Target, human nucleoredoxin-like protein 2 (NXNL2): MVDILGERHLVTCKGATVEAEAALQNKVVALYFAAARCAPSRDFTPLLCDFYTALVAEARRPAPFEVVFVSADGSSQEMLDFMRELHGAWLALPFHDPYRHELRKRYNVTAIPKLVIVKQNGEVITNKGRKQIRERGLACFQDWVEAADIFQNFSV

Starting antibody Fv: VH: QVQLVQSGAEVKKPGSSVKVSCKASGGTFSSYAIHWVRQAPGQGLEWMGEIIPIFGTADYNQRFKGRVTITADESTSTAYMELSSLRSEDTAVYYCARDSEYYEWAFDIWGQGTLVTVSS VL: DIVMTQTPLSLSVTPGQPASISCRSSQSLLYSDGETYLHWYLQKPGQSPQLLIYEVSNRFSGVPDRFSGSGSGTDFTLKISRVEAEDVGVYYCMQSTEWPYTFGQGTKLEIK

Co-folded model of the target and the binder:
Amino acid sequence: MVDILGERHLVTCKGATVEAEAALQNKVVALYFAAARCAPSRDFTPLLCDFYTALVAEARRPAPFEVVFVSADGSSQEMLDFMRELHGAWLALPFHDPYRHELRKRYNVTAIPKLVIVKQNGEVITNKGRKQIRERGLACFQDWVEAADIFQNFSV
Amino acid sequence: QVQLVQSGAEVKKPGSSVKVSCKASGGTFSSYAIHWVRQAPGQGLEWMGEIIPIFGTADYNQRFKGRVTITADESTSTAYMELSSLRSEDTAVYYCARDSEYYEWAFDIWGQGTLVTVSS
Amino acid sequence: DIVMTQTPLSLSVTPGQPASISCRSSQSLLYSDGETYLHWYLQKPGQSPQLLIYEVSNRFSGVPDRFSGSGSGTDFTLKISRVEAEDVGVYYCMQSTEWPYTFGQGTKLEIK
């Protein structure tokens, strides 16, 4: 259970609502702080999409991994357009949920894009998820899942 | 290649306010925090607060809460720091500084500083 | 607030000799990710501060290798193996592990 999201609801890129606890239980969670009008966010998002797709969406045994997009977009429509254009099939905090700002403060996010990898209790595994994906690709996930103490078979 | 250019020196009376500007050029403005740090004459450095322009929210050192307002205008790539109810002890050089993309929570680019003198 | 204490507050060093500056924090600067967010800045006379060392021991781009940082937990050191005339100024440590960010009171380095 990811304590930092409690009993909140998350949304898919199609606008469907899911419960955070059910969607994130027993997974490594990546908090993805980004915005459509940020060129570095637009440059990184496809790389994250490929990473997620390989681990989760196209894997024979999906990895225990989920991405939660925390949008810094200026409107709900900008957020959804960004998700539809470049994002993988992961989740997001609703645009109108003010908790987006509380997460930024909690993890001291001072630049975007930022990918913060967290345990179920909200403790940080790494603030350098973007760098690790660029430098090591899929291999970095093994370190994250080990640090999270999640013992589940998966394949890539 | 990013530069931070601050507004010029100001002389203010006690009880008034000052607003210092910090304009970014040569790079991305909205995606990185702009921090404000002050230095009284002959003294050390004191962090005042920050804003990440794209989030539109500021965070303050509690010492200045209620007297400082930090804002940003993405369209002009300019951050602002306004300090109200000025006292003589607020005489200082005020710096803006940018958070680094690659060096977690360190300031890699600094403005030239703005001297604010508070005297009666 | 985390209090950062520098010693000495002033150094006078013969050119070519080593210098060492200590920085101590009132609590551990180790963050939950296993990293330590302790940085060093130099303010040369009449200039803005400039980043020297980030995350304890990493030299910022363009910083000569005579500068080195070390330490952990609450105790940190900046060393200059051979002081040069261009090294004069005030050295500050800063922690960013926790809000508010706090600086040491500074160490003035002079050439004698």
């Amino acid at each position: 259970m990811v304590d930092i999201l409690g009993e909140r609801h998350l949304v898919t890129c199609k606008g469907a609502t899911v419960e955070a606890e059910a969607a994130l239980q027993n997974k490594v969670v990546a908090l993805y702080f980004a915005a459509a009008r940020c060129a570095p966010s637009r440059d990184f998002t496809p790389l994250l999409c490929d990473f997620y797709t390989a681990l989760v969406a196209e894997a024979r045994r999906p990895a225990p991994f989920e991405v939660v997009f925390v949008s810094a977009d200026g409107s709900s429509q900008e957020m959804l357009d960004f998700m539809r254009e470049l994002h993988g099939a992961w989740l997001a905090l609703p645009f109108h949920d003010p908790y987006r700002h509380e997460l930024r403060k909690r993890y001291n996010v001072t630049a975007i894009p930022k990918l913060v990898i967290v345990k179920q209790n909200g403790e940080v595994i790494t603030n350098k998820g973007r760098k690790q994906i660029r430098e090591r690709g899929l291999a970095c996930f093994q370190d994250w899942v080990e640090a999270a103490d999640i013992f589940q078979n998966f394949s890539v | 290649q990013v530069q931070l250019v601050q507004s010029g020196a100001e002389v203010k009376k006690p009880g008034s306010s000052v607003k210092v500007s910090c304009k970014a050029s040569g790079g991305t403005f909205s995606s990185y925090a702009i921090h404000w740090v002050r230095q009284a004459p002959g003294q050390g450095l004191e962090w005042m607060g920050e804003i990440i322009p794209i989030f539109g929210t500021a965070d303050y050192n509690q010492r200045f809460k209620g007297r400082v307002t930090i804002t940003a205008d993405e369209s002009t790539s300019t951050a602002y720091m306004e300090l109200s109810s000025l006292r003589s002890e607020d005489t200082a050089v005020y710096y803006c500084a940018r958070d680094s993309e690659y060096y977690e929570w360190a300031f890699d680019i600094w403005g030239q500083g703005t001297l604010v003198t508070v005297s009666s | 607030d985390i209090v950062m204490t520098q010693t000495p507050l002033s150094l006078s060093v013969t050119p070519g000799q080593p210098a060492s500056i200590s920085c101590r924090s009132s609590q551990s600067l180790l963050y939950s990710d296993g990293e330590t967010y302790l940085h060093w800045y130099l303010q040369k006379p009449g200039q803005s501060p400039q980043l020297l060392i980030y995350e304890v021991s990493n030299r910022f781009s363009g910083v000569p290798d005579r500068f080195s940082g070390s330490g952990s937990g609450t105790d940190f050191t900046l060393k200059i193996s051979r002081v040069e005339a261009e090294d004069v100024g005030v050295y500050y440590c800063m922690q960013s592990t926790e809000w508010p960010y706090t600086f040491g009171q500074g160490t003035k380095l002079e050439i004698k």

The site on NXNL2 centres on the loop from Asn108 to Ile112, bordered by the basic residues Arg37, Arg104, Lys114, Lys128 and Arg130. Antibody residues are marked heavy or light and numbered sequentially along each chain; unmarked residues belong to the target. All structures and outcomes here are computational predictions, and none has been confirmed by experiment. Each step modifies the parent, meaning the best design so far.

Step 1 evaluates heavy S31Y/E50Q/I52S with light S32L. Heavy Ser31 shares a backbone hydrogen bond with Ile112, heavy Ile52 rests against Thr110, and the other two residues only graze the target. This variant is predicted to bind more weakly than the parent and is dropped. Heavy Tyr31 reaches Arg37, Cys38 and Pro40, and heavy Ser52 bonds to the Thr110 backbone, but heavy Ala33 loses its own backbone bond and packing there. Disturbing that pairing may outweigh the additions, although no single replacement can be blamed.

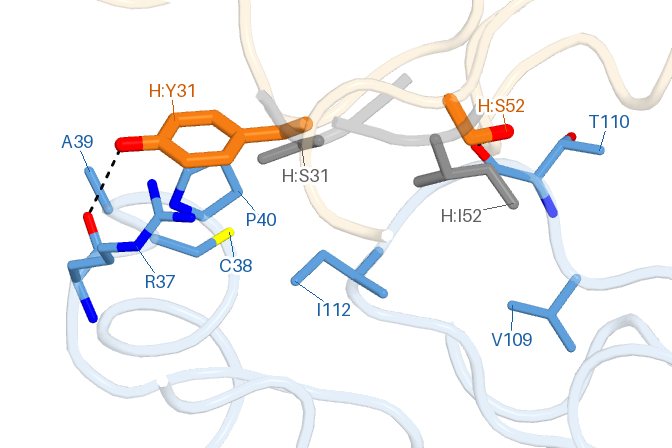
Heavy S31Y/I52S near Arg37, Pro40, Thr110 and Ile112, with old side chains gray, new ones orange and target residues blue. Each close-up shows one of several predicted models, with close polar atoms joined by dashes; the description keeps to bonds found in a majority of the models.

Step 2 makes heavy E101G/Y102E/Y103S/E104D in CDR-H3. Heavy Glu101 pairs with Arg130 and heavy Glu104 with Lys114, while the tyrosines make little or no contact. Predicted affinity improves, and this becomes the parent. Both old salt bridges disappear, but heavy Glu102 bridges Arg130 and Arg134, and heavy Ser103 bonds to the Asn127 backbone and lies against Lys128. The rearranged acids and smaller side chains may fit this basic edge better.

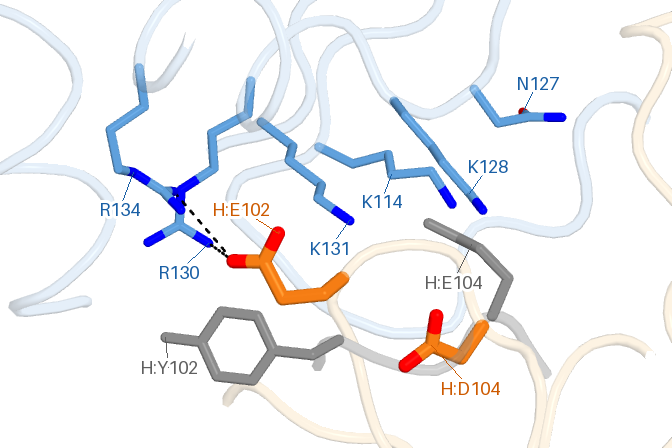
Heavy Y102E/E104D with Lys114, Lys128, Arg130 and Arg134.

Step 3 combines heavy S103P with light W99Q. The serine contacts Asn127 and Lys128, and the CDR-L3 tryptophan both packs against and hydrogen-bonds to Asn108. The modelled hold is neither tighter nor looser, so the parent stays. Neither new residue keeps those interactions. Added packing elsewhere, on Pro40, Arg104 and Val109, may compensate.

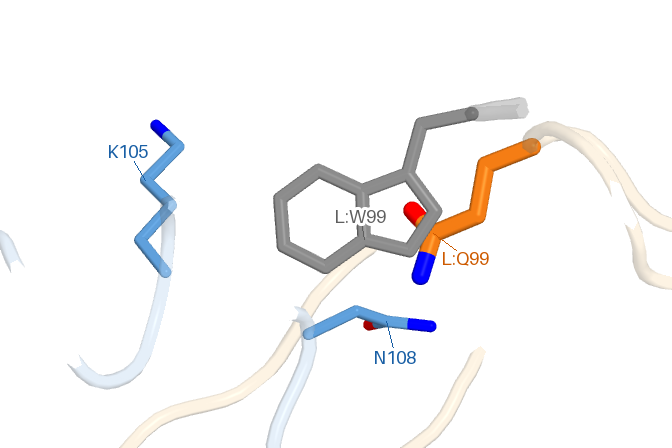
Light W99Q beside Lys105 and Asn108.

Step 4 introduces heavy T28D/I54V/F55W. Heavy Thr28 in CDR-H1 has no lasting contact; in CDR-H2, heavy Ile54 touches Arg37 and Ile112, and heavy Phe55 touches Ala72, Arg104 and Ile112. Under these replacements, computed binding is better, and all three are carried forward. Heavy Asp28 meets Pro40, heavy Val54 gains a backbone hydrogen bond to Arg37, and heavy Trp55 spreads across Phe33, Ala72, Arg100, His101 and Arg104. Broader coverage is a plausible cause, but the credit belongs to the set.

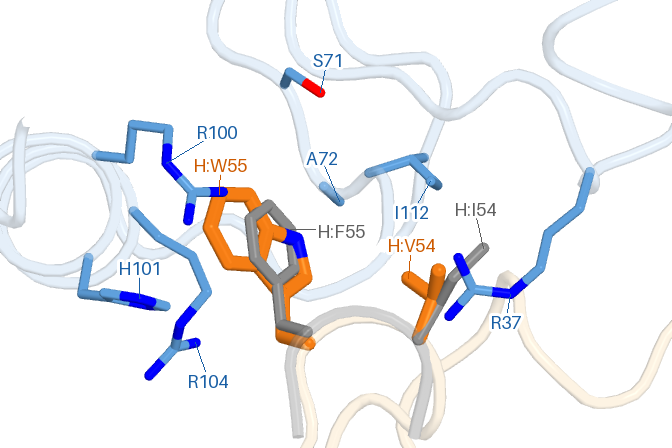
Heavy I54V/F55W among Arg37, Ala72, Arg100, His101, Arg104 and Ile112.

Step 5 tries heavy I52V/W55D, replacing the isoleucine on Thr110 and the broadly packed tryptophan. The prediction is a probable impairment, and the parent is retained. Heavy Asp55 bonds to His101 and pairs with Arg104 but gives up Phe33, Ala72 and Arg100, while heavy Val52 scarcely reaches Thr110. Reduced packing at either position could be responsible.

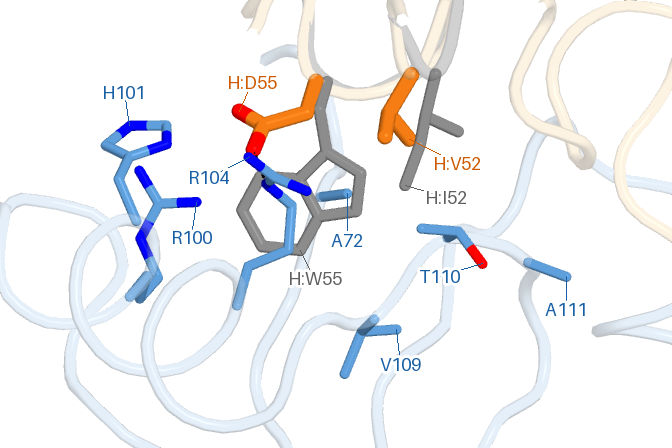
Heavy I52V/W55D near Ala72, His101, Arg104 and Thr110.

Step 6 makes heavy I52L/T57E/G101E. Heavy Ile52 sits on Thr110, heavy Thr57 brushes Arg104, and the heavy Gly101 backbone bonds to Arg130. The variant is expected to bind about as well as the parent and is not kept. Heavy Leu52 preserves the Thr110 packing and heavy Glu57 hydrogen-bonds to His101, but heavy Glu101 loses the Arg130 bond. The contacts seem to be exchanged without net benefit.

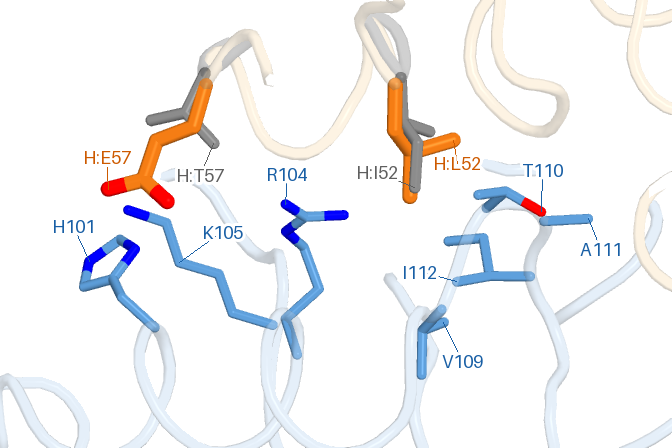
Heavy I52L/T57E with His101, Arg104 and Thr110.

Step 7 evaluates heavy I52L/T57E/S103G, joining the same CDR-H2 pair to removal of the serine that bonds to Asn127. This binder is predicted to bind as strongly as the parent, which remains in place. Heavy Leu52 covers Thr110 and Ala111, and heavy Glu57 again engages His101. Glycine has no hydroxyl to offer Asn127, suggesting that this bond is dispensable.

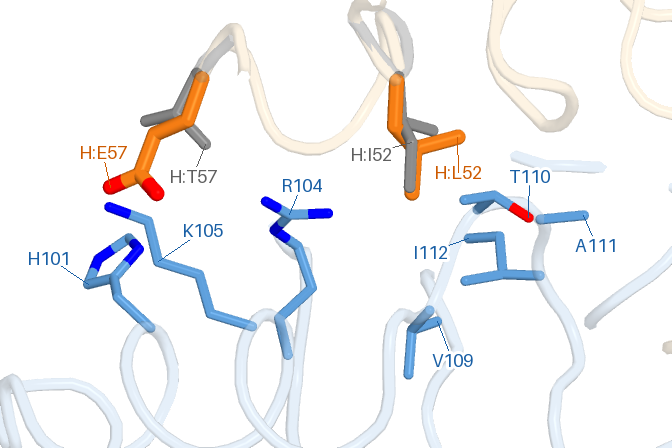
Heavy I52L/T57E beside His101, Thr110 and Ala111.

Step 8 tests heavy I52L/T57E alone, at the positions facing Thr110 and Arg104. Predicted affinity is unaltered, and the parent stands. The Thr110 packing and His101 bond recur. Since the pair is neutral by itself, heavy G101E and S103G also appear roughly neutral in the preceding two steps.

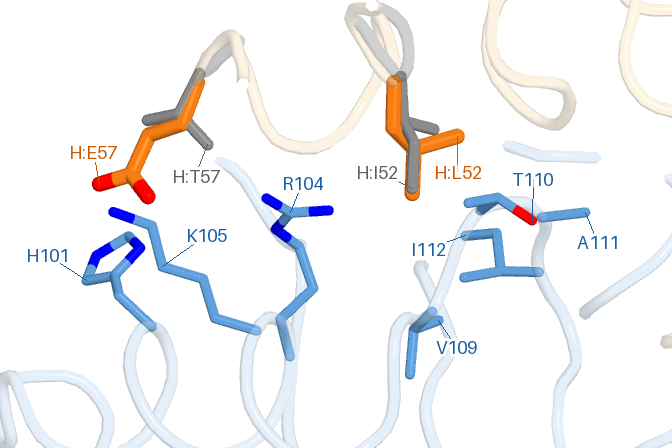
Heavy I52L/T57E near His101, Arg104 and Thr110.

Step 9 makes heavy G27Y/I52L/T57E/S103G. Heavy Gly27 in CDR-H1 has no stable target contact, and the other three face Thr110, Arg104 and Asn127 as before. The modelled hold is slightly tighter, making this the new parent. Heavy Leu52 spans Val109 to Ala111, and heavy Glu57 bonds to His101. Only heavy G27Y separates this design from step 7, yet the tyrosine does not engage the target. Direct contact therefore cannot explain its small benefit, though an effect on loop shape is possible.

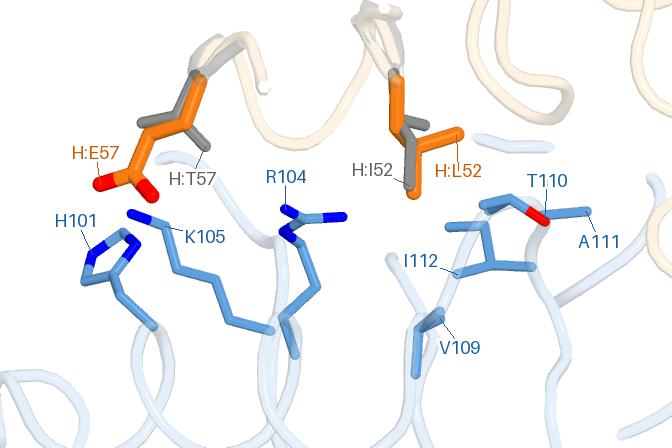
Heavy I52L/T57E with His101, Val109, Thr110 and Ala111.

Step 10 combines heavy S100T/G101P with light E98H in CDR-L3. Of the old residues, only heavy Gly101 holds the target, through its backbone bond to Arg130. Computed binding is unaffected, and the parent is kept. Heavy Pro101 retains that bond, heavy Thr100 just grazes Ala111, and light His98 stays clear of the target. The loop apparently tolerates a more rigid residue here.

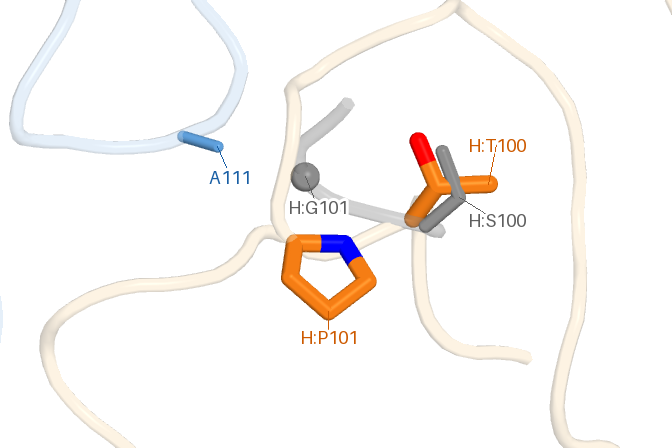
Heavy S100T/G101P beside Ala111.

Step 11 introduces heavy S31T/V54D. Heavy Ser31 contacts Pro40 and Ile112, while heavy Val54 nestles among Cys38, Ala72 and Ile112 and has a backbone bond to Arg37. A probable impairment is predicted, and the variant is set aside. Heavy Thr31 keeps the Ile112 backbone bond but trades Pro40 for Cys38. Heavy Asp54 forms a salt bridge with Arg37 while losing the backbone bond and the packing on Cys38 and Ala72. A charge in this largely nonpolar spot may be costly, although the threonine could also contribute.

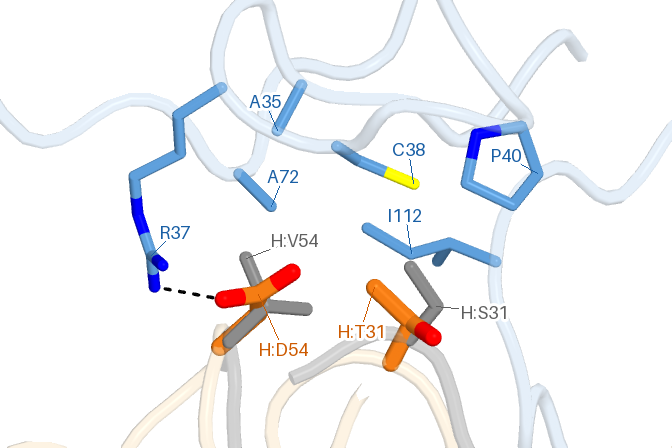
Heavy S31T/V54D among Arg37, Cys38, Pro40, Ala72 and Ile112.

Step 12 pairs heavy G101E with light E98H, replacing the glycine bonded to Arg130 and a glutamate with no target partner. The variant is expected to bind about as well and is not adopted. Neither new residue settles on the target. Heavy Glu102 loses its bridge to Arg130 while heavy Asp104 gains bridges to Lys114 and Lys128, plausibly an even trade.

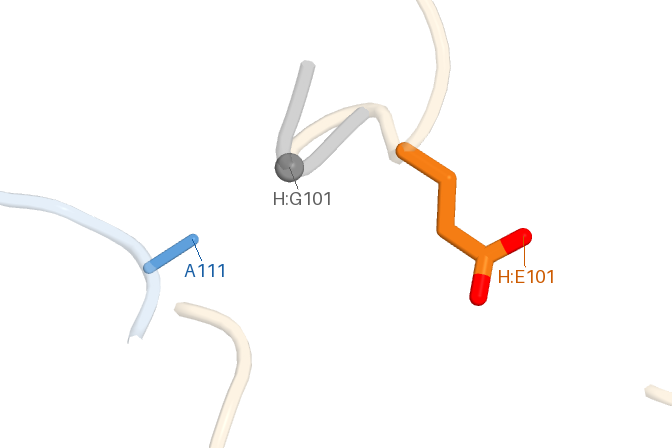
Heavy G101E near Ala111.

Step 13 evaluates heavy G101E with light E98Q, at the same Arg130-bound glycine and unengaged glutamate. Predicted binding is as strong as that of the parent, which stays. Again neither new residue makes lasting contact, and the same salt bridges are exchanged. The side chain at light 98 seems to matter little.

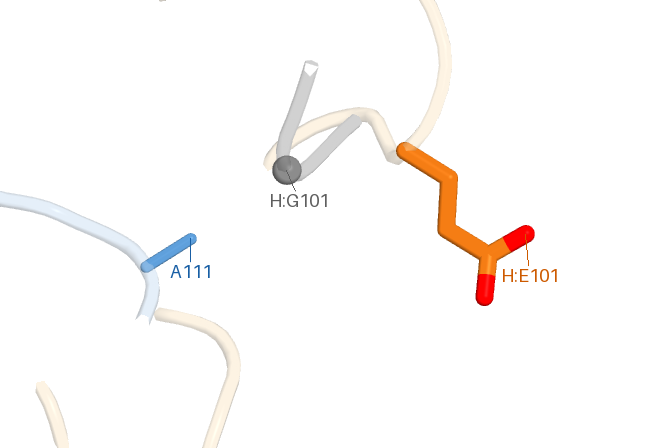
Heavy G101E shown with Ala111.

Step 14 makes heavy W55E alone. The tryptophan lies across Phe33, Ser71, Ala72, Arg100, His101 and Arg104, and hydrogen-bonds to His101. The modelled hold is neither tighter nor looser, leaving the parent unchanged. Heavy Glu55 keeps only the His101 bond and Arg104 packing, and heavy Asp59 gains a bridge to Lys105. An acid beside this basic helix may offset the lost ring. This suggests that the decline in step 5 involves heavy I52V or the shorter reach of aspartate, although the parents differ.

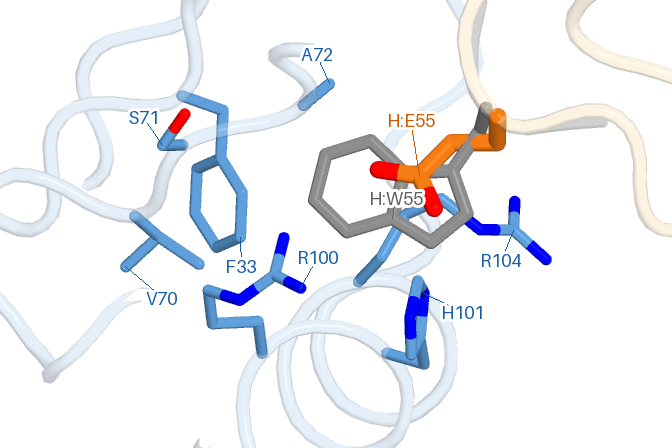
Heavy W55E among Phe33, Ser71, Ala72, Arg100, His101 and Arg104.

The best design comes from step 9 and is predicted to bind far better than the start. It carries heavy G27Y/T28D/I52L/I54V/F55W/T57E/E101G/Y102E/Y103G/E104D and an unchanged light chain.

Final sequence: VH: QVQLVQSGAEVKKPGSSVKVSCKASGYDFSSYAIHWVRQAPGQGLEWMGEILPVWGEADYNQRFKGRVTITADESTSTAYMELSSLRSEDTAVYYCARDSGEGDWAFDIWGQGTLVTVSS VL: DIVMTQTPLSLSVTPGQPASISCRSSQSLLYSDGETYLHWYLQKPGQSPQLLIYEVSNRFSGVPDRFSGSGSGTDFTLKISRVEAEDVGVYYCMQSTEWPYTFGQGTKLEIK

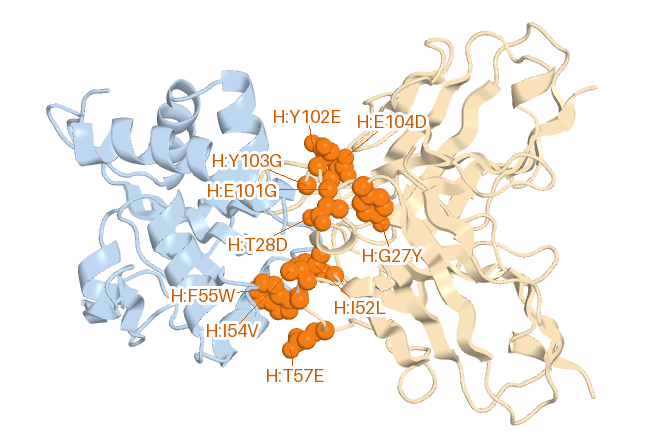
The final complex, with the target pale blue, the antibody pale orange and side chains that differ from the start as orange spheres.

The predictions favor a binder that preserves its grip on the central target loop: backbone bonds from heavy Ser31 to Ile112 and heavy Ala33 to Thr110, with heavy Asp99, heavy Trp105 and light Tyr101 around Thr110 and Asn108. The last three are never replaced, so their importance is inferred from contacts alone. In CDR-H2, the favored designs have leucine or isoleucine at heavy 52 and a nonpolar residue such as valine at heavy 54, while heavy 55 accepts either tryptophan or glutamate. Tyrosine at heavy 27 appears to help slightly.

Around the basic rim, the predictions favor acids and a CDR-H3 with Glu at heavy 102 and a small residue at heavy 103, though individual salt bridges appear exchangeable. They caution against shrinking heavy 52, enlarging heavy 31 or charging heavy 54, each seen only alongside other replacements. An added hydrogen bond or salt bridge does not by itself ensure better predicted binding, particularly when central packing or backbone pairing is lost.